Side-chain swaps in a minibinder against an AbiEi family antitoxin domain

The binder covered a largely helical surface at the C-terminal end of its target, where exposed hydrophobic side chains lay among polar ones. The target was a type IV toxin-antitoxin system AbiEi family antitoxin domain-containing protein from Phascolarctobacterium faecium, possibly a single domain of it. All structures and binding changes described here were computed predictions, not laboratory measurements.

Target: MDEPISEAAQVSQLFPDGVLCMYTALFYYRYSDRTPLEWNIAVDRDTSKSRFKLDHPFVRPYYMKKEFLTFGVTTADYGDCTMQIFDRDRLICECVFCENKMDRETYNKAIQSYVADTQKNVPKLLEYAQKRRVLKKVTDRIGVWL

Starting binder, 79 residues: DDDYDEDDFFILLALFLRMFARFIRMMKQAKKGPRPGPGPGPGPEVKAFIKQFIKMYKFFLRQLPKFLKKRLKKLRKKQ

Modelled complex:
Amino acid sequence: MDEPISEAAQVSQLFPDGVLCMYTALFYYRYSDRTPLEWNIAVDRDTSKSRFKLDHPFVRPYYMKKEFLTFGVTTADYGDCTMQIFDRDRLICECVFCENKMDRETYNKAIQSYVADTQKNVPKLLEYAQKRRVLKKVTDRIGVWL
Amino acid sequence: DDDYDEDDFFILLALFLRMFARFIRMMKQAKKGPRPGPGPGPGPEVKAFIKQFIKMYKFFLRQLPKFLKKRLKKLRKKQ
Repeated sequence: MDEPISEAAQVSQLFPDGVLCMYTALFYYRYSDRTPLEWNIAVDRDTSKSRFKLDHPFVRPYYMKKEFLTFGVTTADYGDCTMQIFDRDRLICECVFCENKMDRETYNKAIQSYVADTQKNVPKLLEYAQKRRVLKKVTDRIGVWL
Repeated sequence: DDDYDEDDFFILLALFLRMFARFIRMMKQAKKGPRPGPGPGPGPEVKAFIKQFIKMYKFFLRQLPKFLKKRLKKLRKKQ
């Protein structure tokens, strides 16, 4: 019998090489209380835009160089599937990178939640910020709290 | 060849020096104060800061050889 598979499983099947990011990852780590309306998925910049024209599930791509999809990646557990997700430290680098495009309240709460999170790894944050070329921004935004 | 950004080193140095100054202040306060409560030992916030400071010290030490390698390559190119 065909039971409906979860949205997470659907996204996993549609985008096996994608990495959960931004608002989806913020919610996963509880850095945001808002359930995202669409799955935020980091993908290779060469990924066809037509793959994201779906009636369901709603997905929002974040295009980046393939090399940026190779670090700060771990797995998210959704029970019936696992998906790639940026770890806490890499996620914050991405939020800083996108700071001018993010909802301001959500962005500020993410920074404050990360600062208070005992699972953060500041050396990894700084290493990822160097690789993502946002070291100055990260240290300006977060360095005062360290 | 080497992708290390020399400006990153100075950014990291500034951050480390600020944390070092805070570490020194905490150590001076631990020597001066009376000892209320369960003991004179550092509280949870001080312990967390010291743990983070040690991690940052080790991280900064890993940056130094990368910076020096980049500077030496620059000096050779000027010749």

On binder helix 1, D8, I11, L12 and L15 lay across target L126, L135, K136, T139 and G143, while D8 and R18 hydrogen-bonded to target Q130 and the G143 backbone, respectively. On helix 2, Q52, K55, M56 and F59 covered target V122, P123 and L126, and Q63 hydrogen-bonded to Q130. Each variant was compared with the parent sequence, the best design up to that point.

(1) F49Y, in helix 2, was expected to be a stronger binder. F49 had only grazed L146, the target's last residue, whereas tyrosine packed against it and hydrogen-bonded to its backbone. Binder M19 also gained contact with L146, and R22 bonded to the target's W145 backbone. The added hydroxyl probably helped secure the end of the target chain. This variant became the parent sequence.

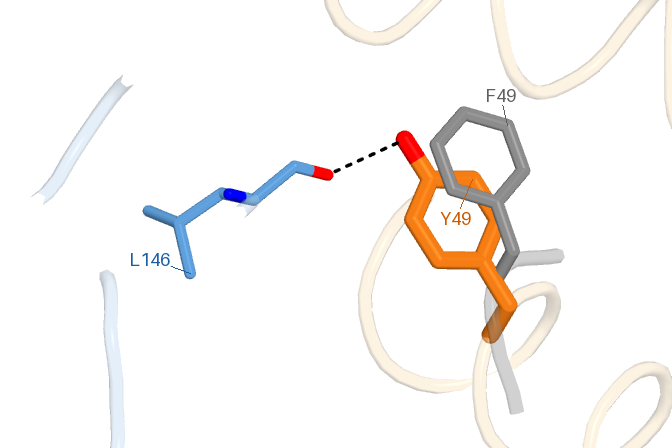
F49Y beside target L146, with the old side chain in gray, the new one in orange and target residues in blue. In every panel, a dashed line is a polar contact in that particular model; the description keeps to bonds found in a majority of the models.

(2) K28A/Q52N/Q63E was expected to bind far more weakly. Position 28, in helix 1, had no stable target contact with either side chain. In helix 2, N52 packed against target V122, where Q52 had brushed K120, V122 and L146, and E63 lost the light contact Q63 had with target Q130 in the parent sequence. Binder Y4 gained packing on Q130. The loss could not be assigned to one swap.

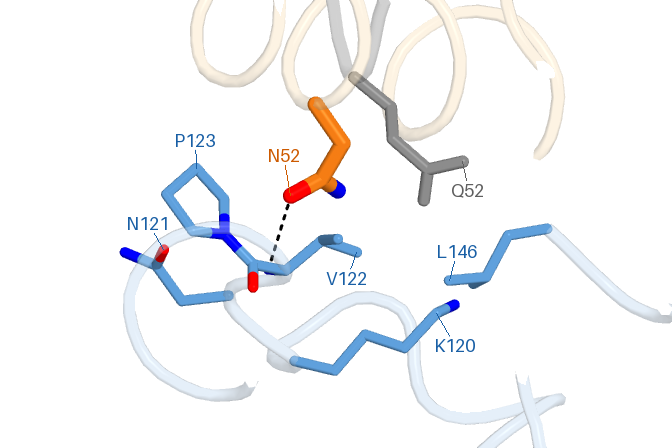
Q52N with target K120, V122, P123 and L146.

(3) Q63E alone gave a weaker expected binder. The touch on target Q130 again disappeared, although binder M56 gained packing on V122 and P123. Glutamate has glutamine's shape but is charged and cannot donate a hydrogen bond, which may suit Q130 less well.

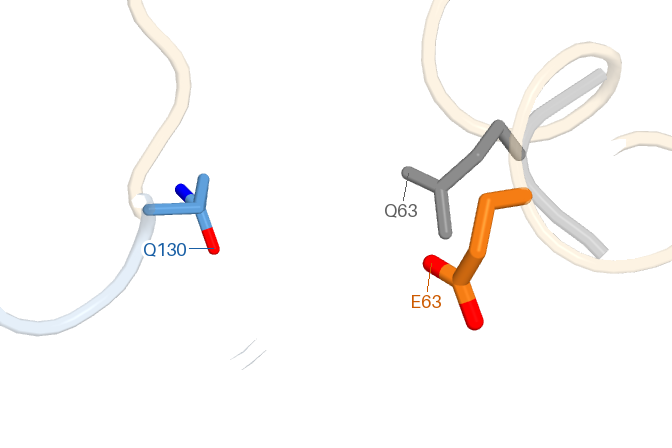
Q63E near target Q130.

(4) With K74R, expected binding was essentially unchanged. Neither side chain at this late helix 2 position held a contact with the target, and the positive charge was preserved. The parent sequence was retained.

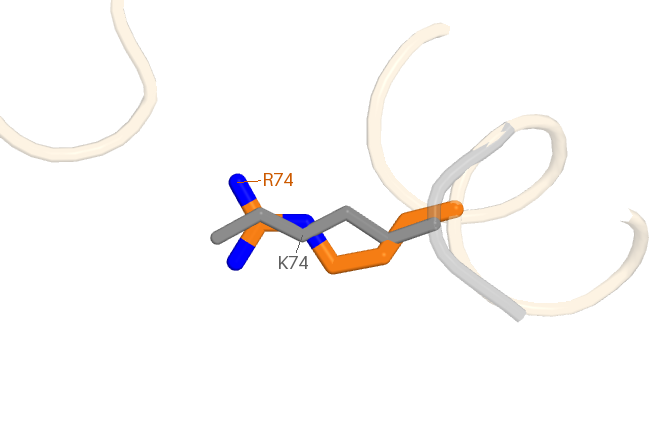
K74R, with no target residue close enough to be drawn.

(5) D8Y, in helix 1, was expected to be a weaker binder. Aspartate had hydrogen-bonded to target Q130 and packed on L135; tyrosine packed on both without the bond. Binder D5 bonded to Q130 instead, and L15 and R18 gained contacts near the target's C-terminus, but the I11–K136, L12–L135 and F59–L126 binder–target contacts were lost. The bulky ring may have disturbed the neighbouring packing.

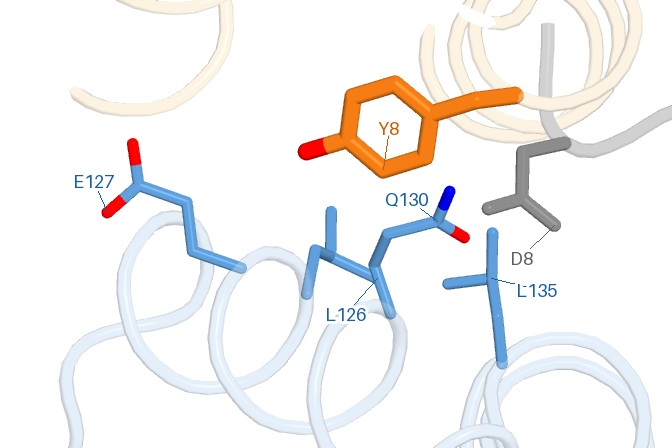
D8Y among target L126, E127, Q130 and L135.

(6) A much weaker binder was expected from R22K/K55M/Q63E. In helix 1, R22 had bonded to the backbone of target W145 and L146 and packed on L146, but lysine only skimmed them. In helix 2, M55 kept the lysine's packing on target P123, and E63 lost touch with Q130. The drop exceeded that for Q63E alone, suggesting a cost from the combination.

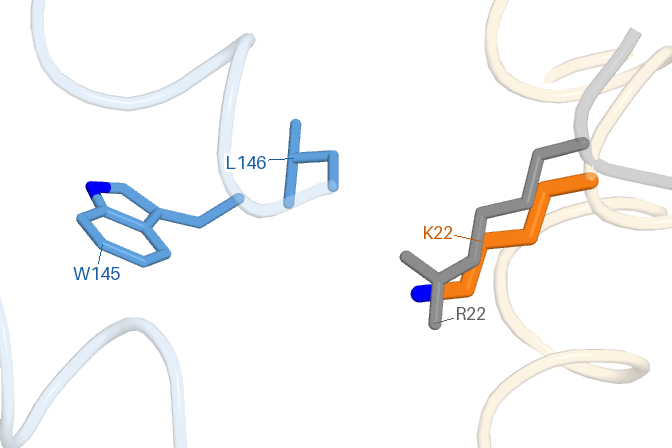
R22K beside target W145 and L146.

(7) Y4L/I11M/Q52M was expected to bind far more weakly. Y4, in the N-terminal loop, and Q52 had touched the target only lightly, whereas I11 had rested on target L135, K136 and T139. The variant could not be placed reliably, so its contacts were unknown. Flexible methionine may have fitted less well than branched isoleucine, but that swap was not isolated.

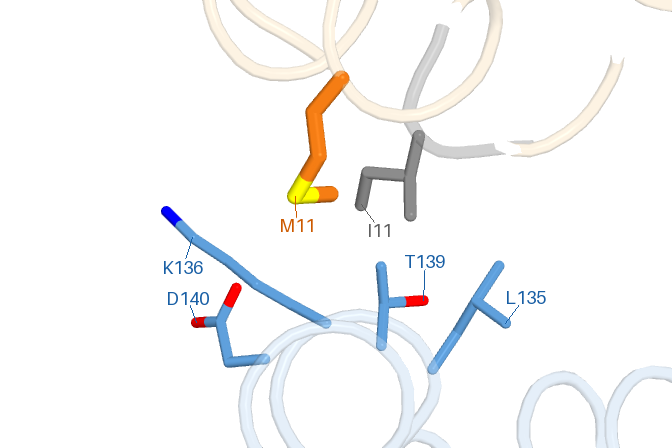
I11M with target L135, K136, T139 and D140.

(8) For D8K/I11V/M19K, all in helix 1, the expectation was a much weaker binder. The swaps reversed the charge beside target Q130, shortened the side chain on L135, K136 and T139, and put a charge where methionine had packed on L146. Any of these could have contributed, and the model gave no dependable binding arrangement to distinguish them.

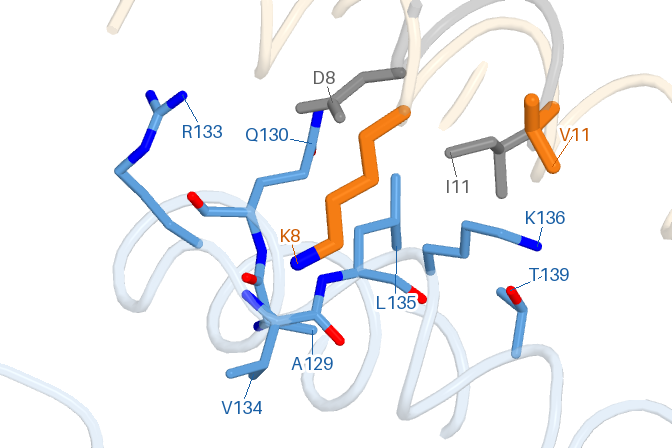
I11V and D8K, laid onto the parent sequence's pose, near target Q130, L135, K136 and T139.

(9) Y4H/D8N/Y49L was expected to be a far weaker binder. H4 lost the tyrosine's slight contact with target Q130, and N8 kept the packing on L135 but not the bond to Q130. L49 neither bonded to nor packed on target L146. Binder L15 also left G143, while M56 gained V122 and P123. Losing hydrogen bonds at both ends of the site plausibly mattered, though their shares were unresolved.

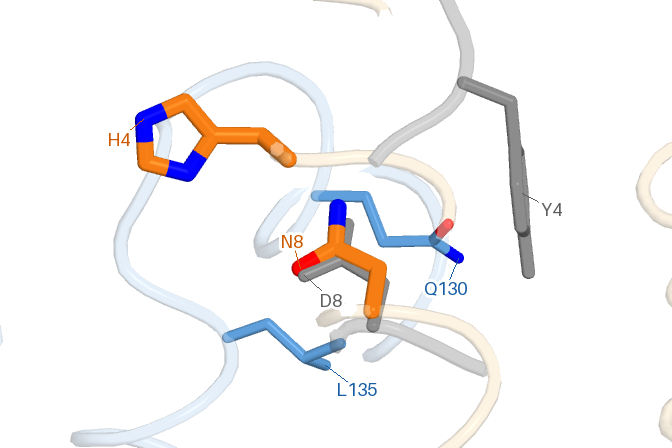
D8N and Y4H near target Q130 and L135.

(10) K55M alone was expected to bind about as well as the parent sequence, which was kept. Both side chains packed on target P123. That contact probably relied on the long nonpolar stretch they share, with little role for lysine's charge.

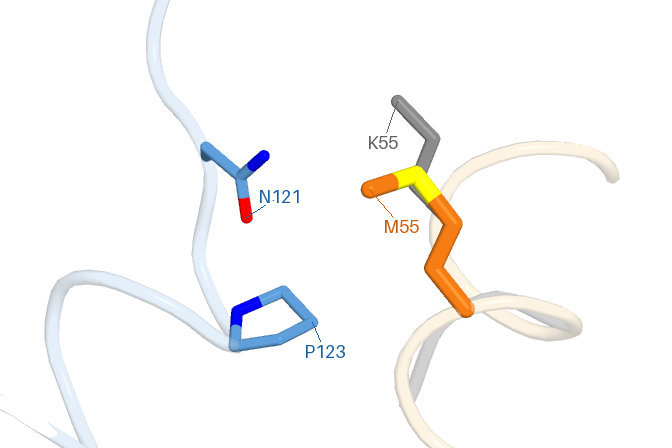
K55M beside target N121 and P123.

(11) R22K alone left expected binding much the same and was not carried forward. Lysine gave up arginine's bonds to the target's W145 and L146 backbone and only brushed L146. Binder D8 also lost its bond to Q130, and R18 its packing on V144. The lost contacts did not explain the neutral result, which suggested that the R22 bonds were dispensable in this parent sequence.

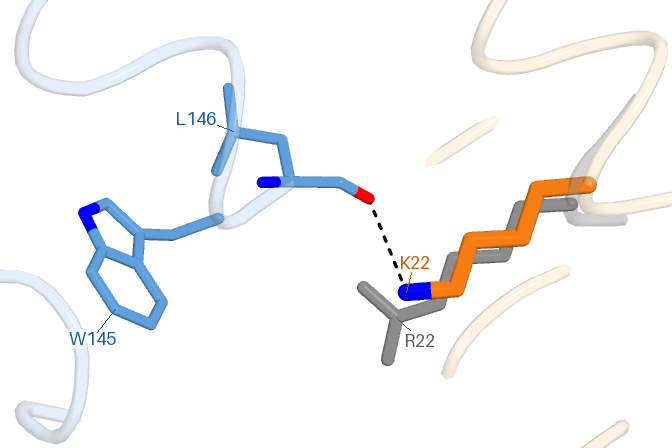
R22K at target W145 and L146.

(12) F59A, in helix 2, was expected to be a much weaker binder. Phenylalanine had covered target P123 and L126, but alanine reached only P123, and binder R18 lost its packing on V144. Removing the ring probably left part of the hydrophobic surface poorly covered.

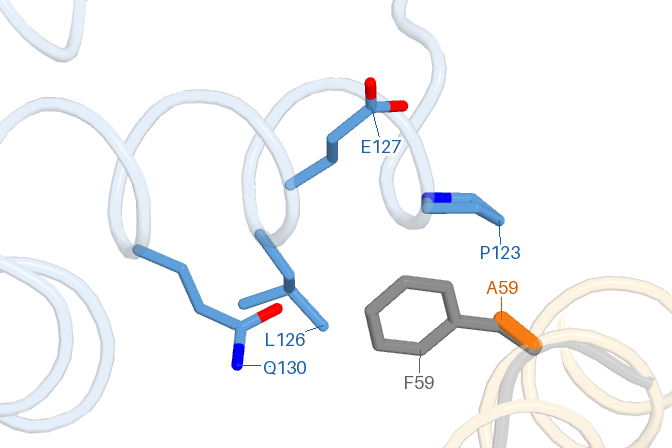
F59A facing target P123, L126, E127 and Q130.

(13) Expected binding was far weaker for F59E, and no trustworthy complex emerged. The swap removed the ring from target P123 and L126 and introduced a negative charge near target E127. Both lost packing and repulsion were plausible causes.

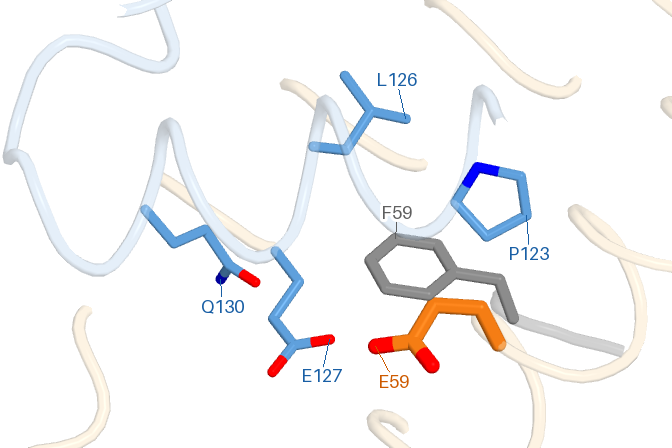
F59E with target P123, L126, E127 and Q130.

(14) P44K/K55M/P65K, all in helix 2, was expected to be a stronger binder. Positions 44 and 65 had no lasting target contact before or after, and position 55 still packed on target P123, so contacts did not explain the gain. Because K55M alone had been neutral, the proline replacements probably contributed, perhaps by steadying the helix, since proline lacks a backbone hydrogen-bond donor. Neither was tested separately. All three swaps entered the parent sequence.

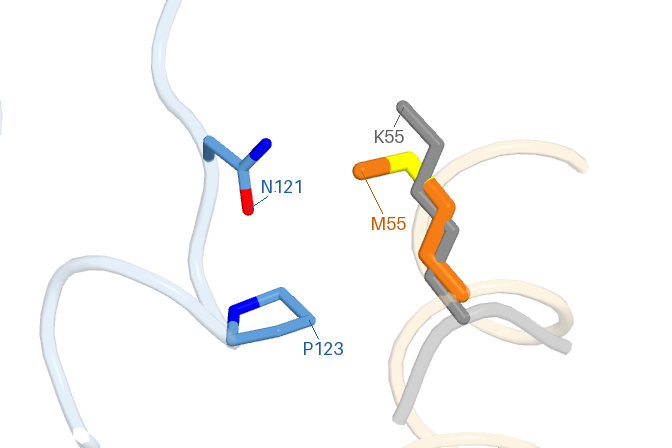
K55M next to target N121 and P123.

(15) F59S was expected to bind more weakly than this new parent sequence. F59 had packed on target P123, L126 and E127, whereas serine kept only P123. As with alanine, a small side chain apparently could not replace the ring's reach to L126.

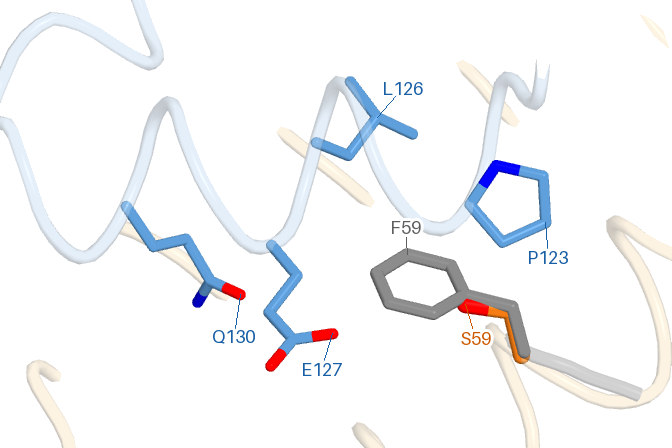
F59S opposite target P123, L126, E127 and Q130.

(16) L12I, in helix 1, made no appreciable difference to expected binding and was not adopted. Leucine had touched target L126 and L135; isoleucine kept only L135, while binder L15 gained contact with L146. The site seemed to tolerate either hydrophobic isomer.

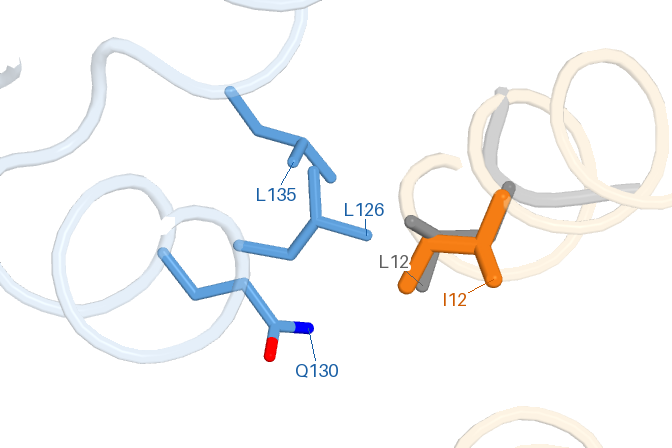
L12I among target L126, Q130 and L135.

The best design carried P44K/F49Y/K55M/P65K and was expected to be a far stronger binder than the starting design. Its interface was predicted with confidence and included a salt bridge between binder R62 and target E127.

Final binder: DDDYDEDDFFILLALFLRMFARFIRMMKQAKKGPRPGPGPGPGKEVKAYIKQFIMMYKFFLRQLKKFLKKRLKKLRKKQ

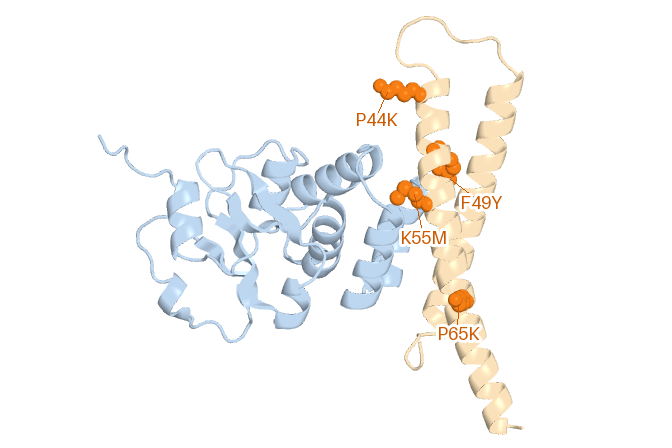
The whole final complex, with the target in pale blue, the binder in pale orange and side chains that differ from the start as orange spheres.

Overall, the predictions favored a binder that covered the target's hydrophobic surface and hydrogen-bonded at its edges. The clearest preference was for a large nonpolar side chain at binder position 59, over target P123 and L126, where alanine, serine and glutamate all fell short of phenylalanine. Binder I11, L12, L15 and M56 supplied further packing across target L126, L135 and T139, although the individual importance of most was untested. At the target's C-terminus, tyrosine was favored at binder position 49 for its bond to the L146 backbone, with M19, R18 and R22 making contacts nearby.

Beside target Q130, the predictions favored keeping binder D8 and Q63 and avoiding a bulky ring at 8 or an acid at 63. Conservative swaps at 12, 22 and 74, and methionine at 55, were tolerated singly, though R22K and K55M fared badly when combined with Q63E. Away from the interface, the predictions tentatively favored a second helix without prolines at 44 and 65.